Client: How does a small helical binder cover exposed methionines and a hydrophobic strand while accommodating the charged side chains around them? That is the problem at this site on a putative pre-16S rRNA nuclease from the Parcubacteria group.

The target sequence is: MKKLLGIDYGTVKIGLAIADDQMKMAVPYKIIKEADLQQQLVLIKKIIDSEDINEIVVGLPKKLNNDATEQTAITERFIETLKSFDLPVYDADERLTSQAAQQQGIVEDDAVAAMYILQSYLDRHYV

The starting minibinder, of 69 residues, is: MTREEKVEELEEILRIMKREARESPKYGHVLKRFTKKLKEFMEENKDKNPDEKVILSLKRMLERILELQ

Consultant: The binder's second and third helices cover target M23, M25, V27, P28 and Y29, with flanking salt bridges to target E51 and D109. All structures and binding outcomes here are computed, and none is measured. Each trial makes substitutions in the parent sequence, meaning the best binder so far.

Client: Would R to A at position 64 make it bind less well?

Consultant: No, it is predicted to bind far better, and A64 joins the parent sequence. Both side chains rest against target Y29 from the third helix. Alanine may fit there more easily than a long, charged arginine.

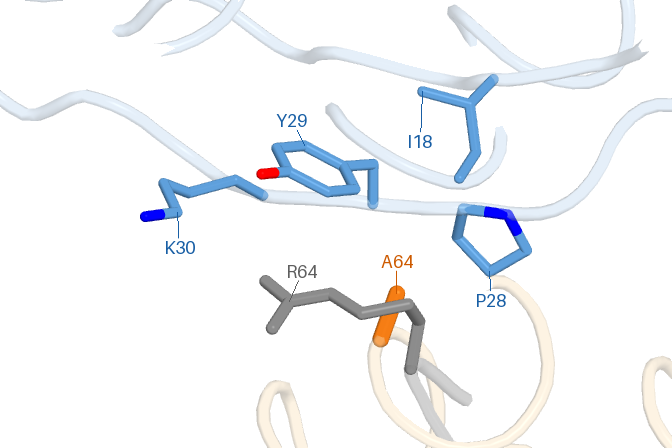
R to A at position 64 near target P28, Y29 and K30, with the old side chain gray, the new orange and target residues blue. Throughout, dashed lines are the polar contacts of just the one model drawn; only those that persist from model to model count as bonds in the text.

Client: Is the variant with I to R at position 65 a poorer binder?

Consultant: Yes, far poorer in the prediction. Binder I65 lies against target V27 and P28, whereas arginine cannot be placed reliably. This nonpolar patch probably accommodates a charge badly.

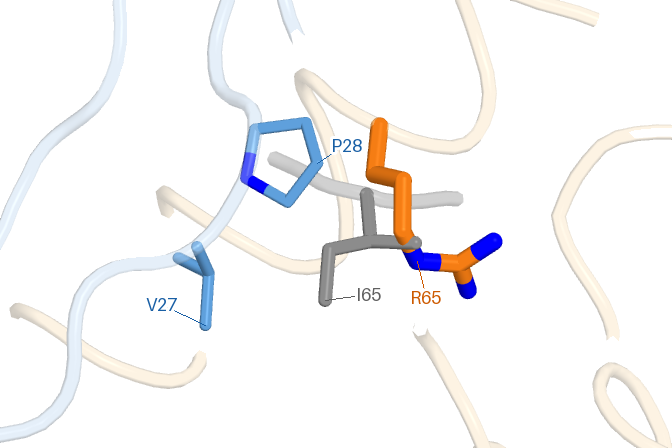
I to R at position 65, with target V27 and P28.

Client: Do K to Y at position 53 and M to K at position 61 together strengthen or weaken the complex?

Consultant: Neither, as modelled. Tyrosine 53 only grazes target M1, which the old lysine lay against. Lysine 61 keeps methionine's contacts with target I18 and V27, adding A19 and a salt bridge to D20. The effects could offset each other or both be small.

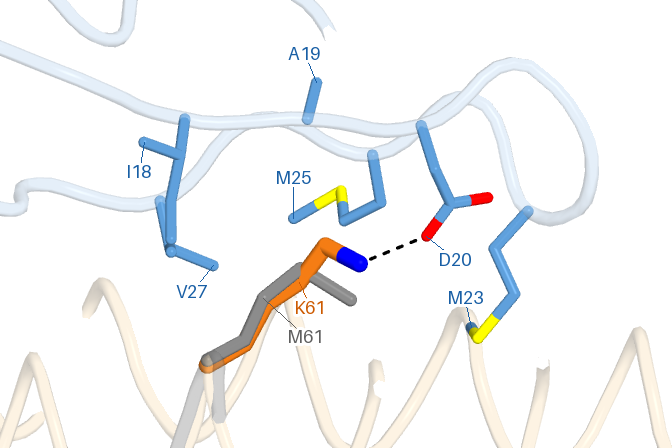
M to K at position 61, with target I18, A19, D20 and V27.

Client: Would R to N at position 60 with L to P at position 68 bind less well?

Consultant: Yes, predicted binding is far weaker. Asparagine loses the salt bridge to target E51, and proline gives up leucine's hold on target P28, Y29 and K30. Proline may also distort the third helix, but neither substitution can be blamed alone.

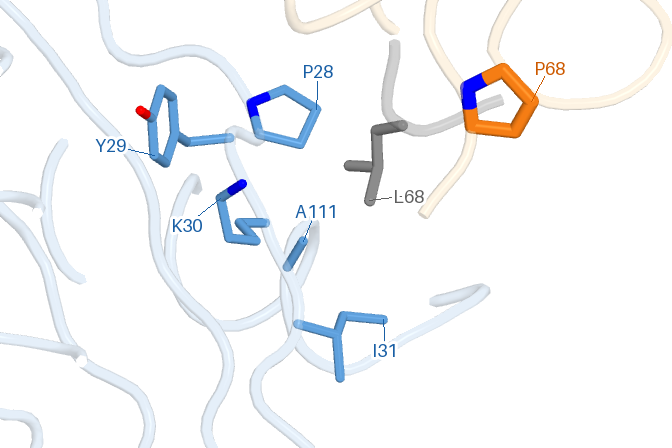
L to P at position 68, with target P28, Y29 and K30.

Client: Does F to W at position 34 make a poorer binder?

Consultant: Yes, it is computed to be poorer. Both rings reach target M25 and V27 from the second helix, so the contacts leave the loss unexplained. Tryptophan may be too bulky.

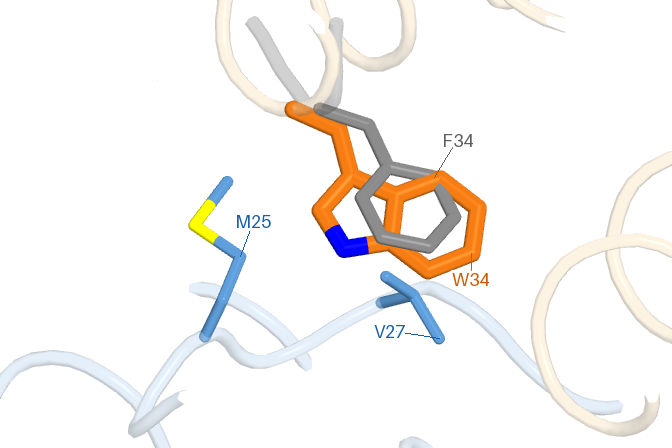
F to W at position 34, with target M25 and V27.

Client: Does S to D at position 57 strengthen or weaken the complex?

Consultant: It is expected to do neither. Serine's hydrogen bond to target D20 gives way to a salt bridge with target K3. The aspartate also sits near D20's negative charge, which may cancel any gain.

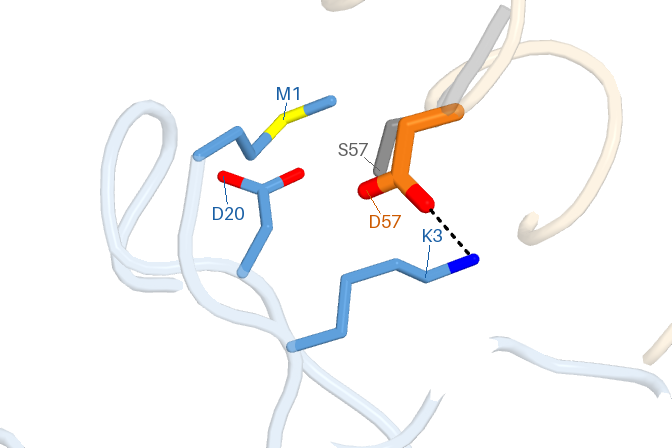
S to D at position 57, with target M1, K3 and D20.

Client: Would L to Y at position 68 reduce binding?

Consultant: Yes, according to the prediction. Tyrosine keeps leucine's partners and adds target I31, A111 and a hydrogen bond to D109. However, binder I65 loses target P28, and binder Y27 and M61 also shed contacts, suggesting that the ring disturbs the surrounding fit.

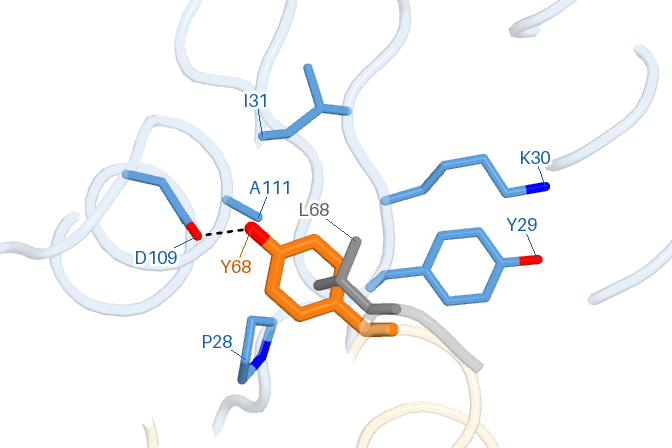
L to Y at position 68, with target P28, Y29, I31, D109 and A111.

Client: Is the variant with Y to K at position 27 a poorer binder?

Consultant: Yes, its modelled binding is poorer. This loop tyrosine touches target P28 and V112 and hydrogen-bonds to D109. Lysine finds no lasting partner despite the nearby acid, so the ring's shape probably matters.

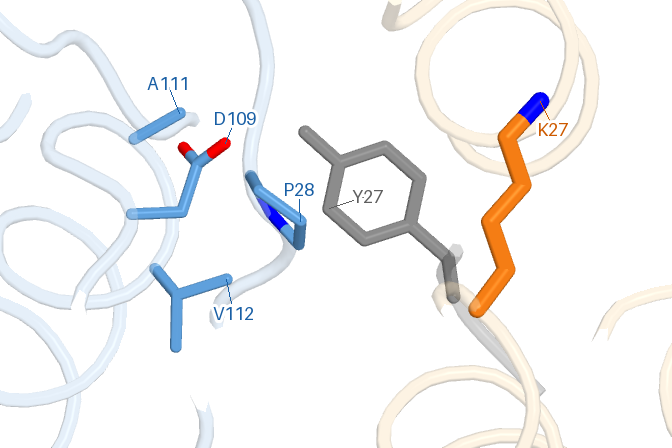
Y to K at position 27, with target P28, D109 and V112.

Client: Does F to L at position 41 strengthen or weaken the complex?

Consultant: Neither, in the prediction. Both side chains meet target M23 from the second helix, so a smaller hydrophobic residue seems sufficient.

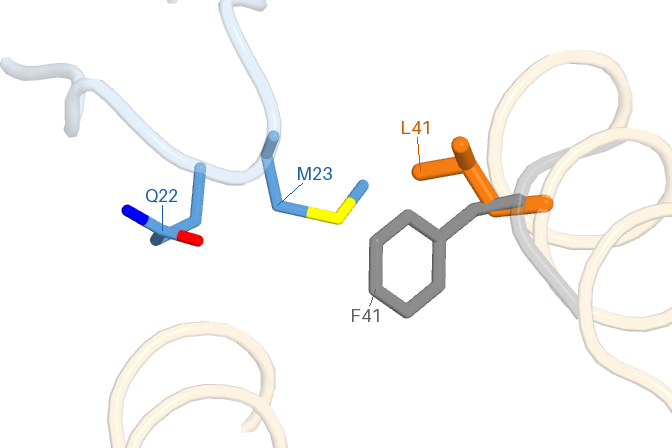
F to L at position 41, with target Q22 and M23.

Client: Would the variant with M to Y at position 61 bind less well?

Consultant: No, it is expected to bind about as well. Tyrosine retains target I18 and V27 and hydrogen-bonds to the side chain and backbone of D20. Binder S57 loses its own bond to that aspartate, so this may be an even exchange.

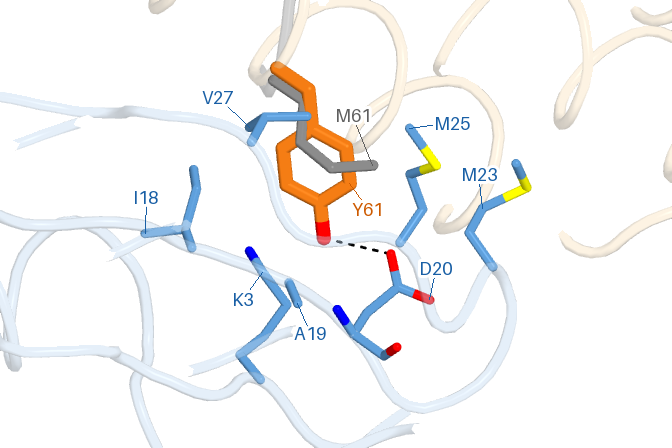
M to Y at position 61, with target I18, A19, D20 and V27.

Client: Do S to V at position 57 and R to K at position 60 make a poorer binder?

Consultant: Yes, the pair is predicted to be poorer. Valine cannot hydrogen-bond to target D20. Lysine keeps the salt bridge to target E51, but loses arginine's packing there and lies near the positive target K3. Either substitution could be responsible.

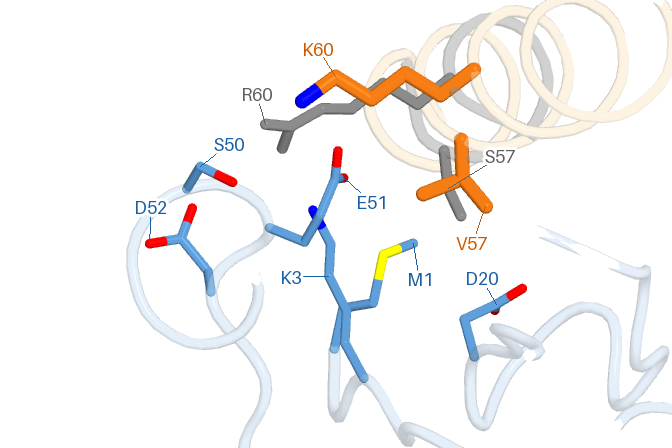
S to V at position 57 and R to K at position 60, with target K3, D20 and E51.

Client: Does L to F at position 68 strengthen or weaken the complex?

Consultant: It greatly weakens the modelled complex. The ring gains target I31, D109 and A111 but leaves K30, and binder I65 again loses target P28. Both aromatic replacements touch more residues than leucine, yet apparently fit less well.

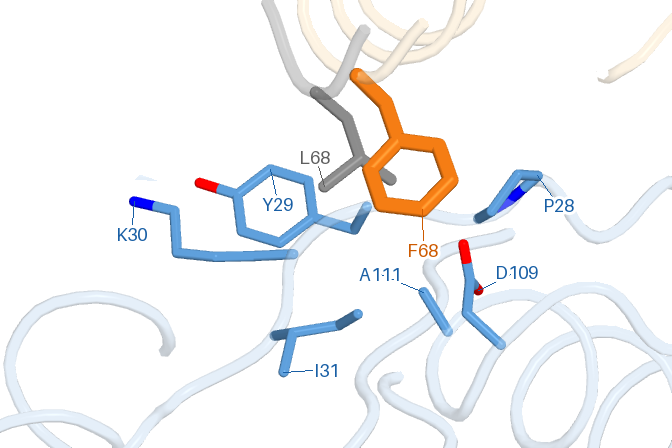
L to F at position 68, with target P28, Y29, K30, I31 and D109.

Client: Would E to L at position 9 reduce binding?

Consultant: No, predicted binding improves, and L9 joins A64 in the parent sequence. Neither residue at this first-helix position makes sustained contact with the target. Binder M61 gains target M23 while binder V54 loses target M1, which hardly explains the result. Leucine might stabilize the binder's fold.

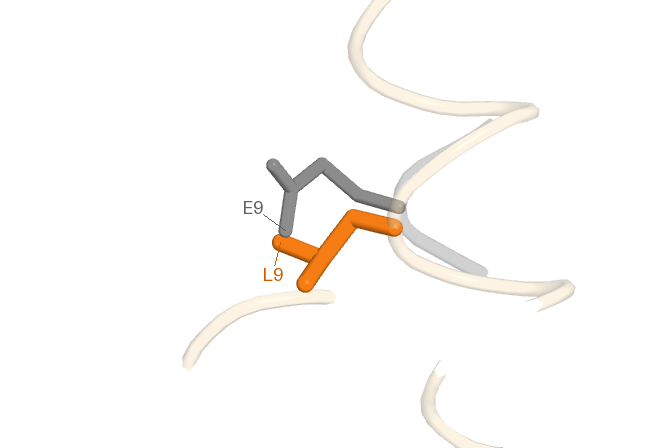
E to L at position 9, with no target residue close enough to draw.

Client: Is the variant with M to Q at position 61 a poorer binder than this parent sequence?

Consultant: No, it is computed to be equivalent. Glutamine loses target M23 but keeps I18 and V27, and hydrogen-bonds to the target backbone at I18 and M25. Those bonds may repay the cost of burying a polar group.

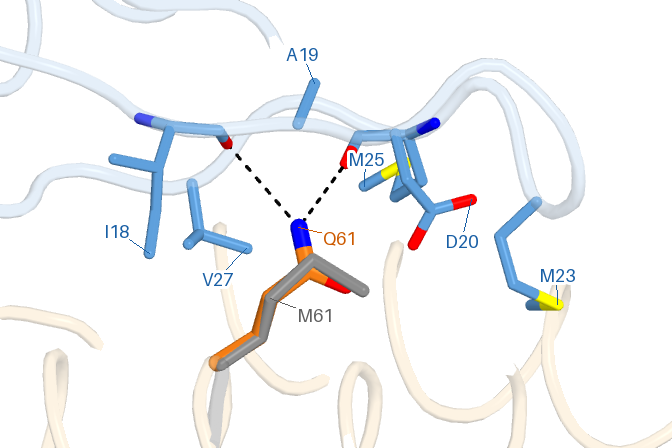
M to Q at position 61, with target I18, M23, M25 and V27.

Client: Does R to N at position 33 strengthen or weaken the complex?

Consultant: Neither, as predicted. From the second helix, arginine leans on target M25 and hydrogen-bonds to Q119, while asparagine merely brushes M25. Those interactions appear dispensable.

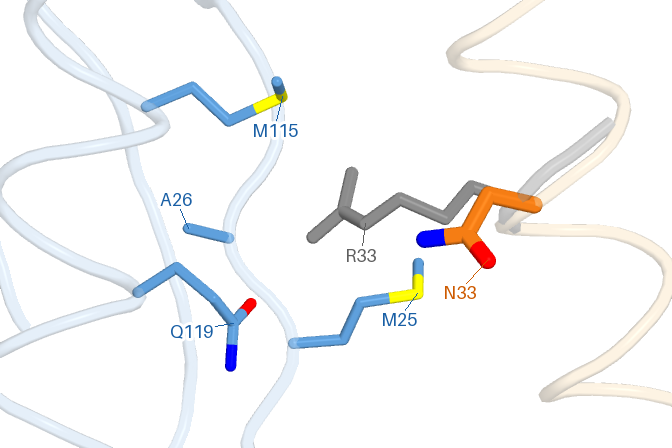
R to N at position 33, with target M25 and Q119.

Client: Would the variant with F to Y at position 34 bind less well?

Consultant: Yes, far less well in the prediction. Tyrosine keeps target M25 and V27 and adds a hydrogen bond to the backbone of A26. Meanwhile, binder K53 loses target M1 and binder M61 loses target M23. Making room for the hydroxyl may shift the binder unfavorably.

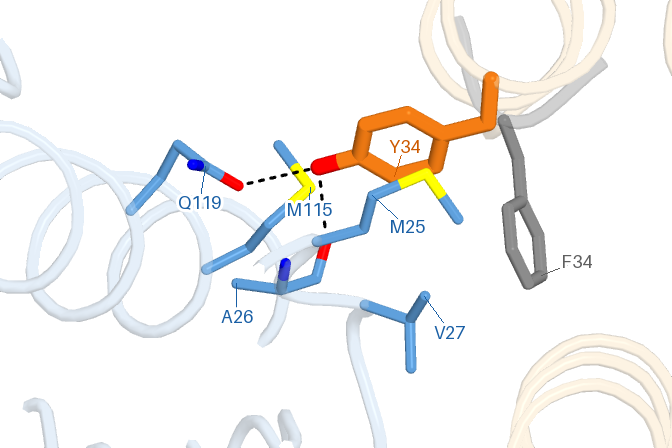
F to Y at position 34, with target M25, A26 and V27.

Client: Do M to A at position 17 and R to P at position 33 make a poorer binder?

Consultant: No, they are predicted to make a better one, and both are kept. Position 17, in the first helix, has no stable target contact before or after. Proline loses the bond to target Q119 and scarcely reaches M25, while binder F34 loses target V27 and binder M61 loses target I18. These contacts do not explain the gain, and neither substitution can take the credit alone.

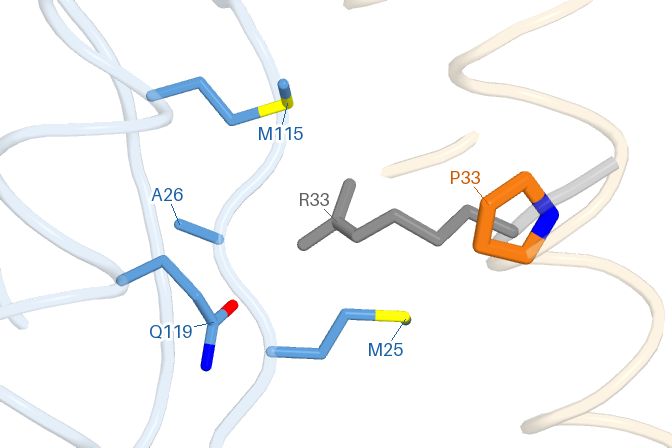
R to P at position 33, with target M25 and Q119.

Client: Which design is best overall?

Consultant: The one carrying L9, A17, P33 and A64. It is predicted to bind far better than the start, with a confidently modelled interface. Its sequence is: MTREEKVELLEEILRIAKREARESPKYGHVLKPFTKKLKEFMEENKDKNPDEKVILSLKRMLEAILELQ

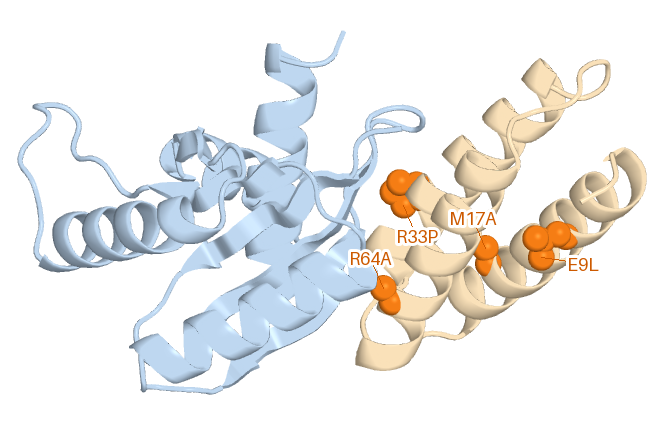
The final complex, with the target pale blue, the binder pale orange and side chains that differ from the start as orange spheres.

Client: What does this target want from a binder?

Consultant: The predictions favor closely fitted nonpolar side chains: small A64 against target Y29, aliphatic I65 and L68 around target P28, and F34 against target M25. At the edges they favor binder Y27 bonded to target D109. They also support keeping binder R60 beside target E51, although that evidence comes only from paired substitutions.

There is more latitude elsewhere in the binder. Position 41 accepts leucine, 57 accepts aspartate, and 61 accepts side chains whose polar groups find partners. Position 33 does not need arginine, and positions away from the interface, such as 9, can matter too.

The predictions argue against arginine at 64 or 65, lysine at 27, aromatic rings at 68 and enlarging the phenylalanine at 34. At those last two positions, they favor preserving the fit over adding contacts or hydrogen bonds.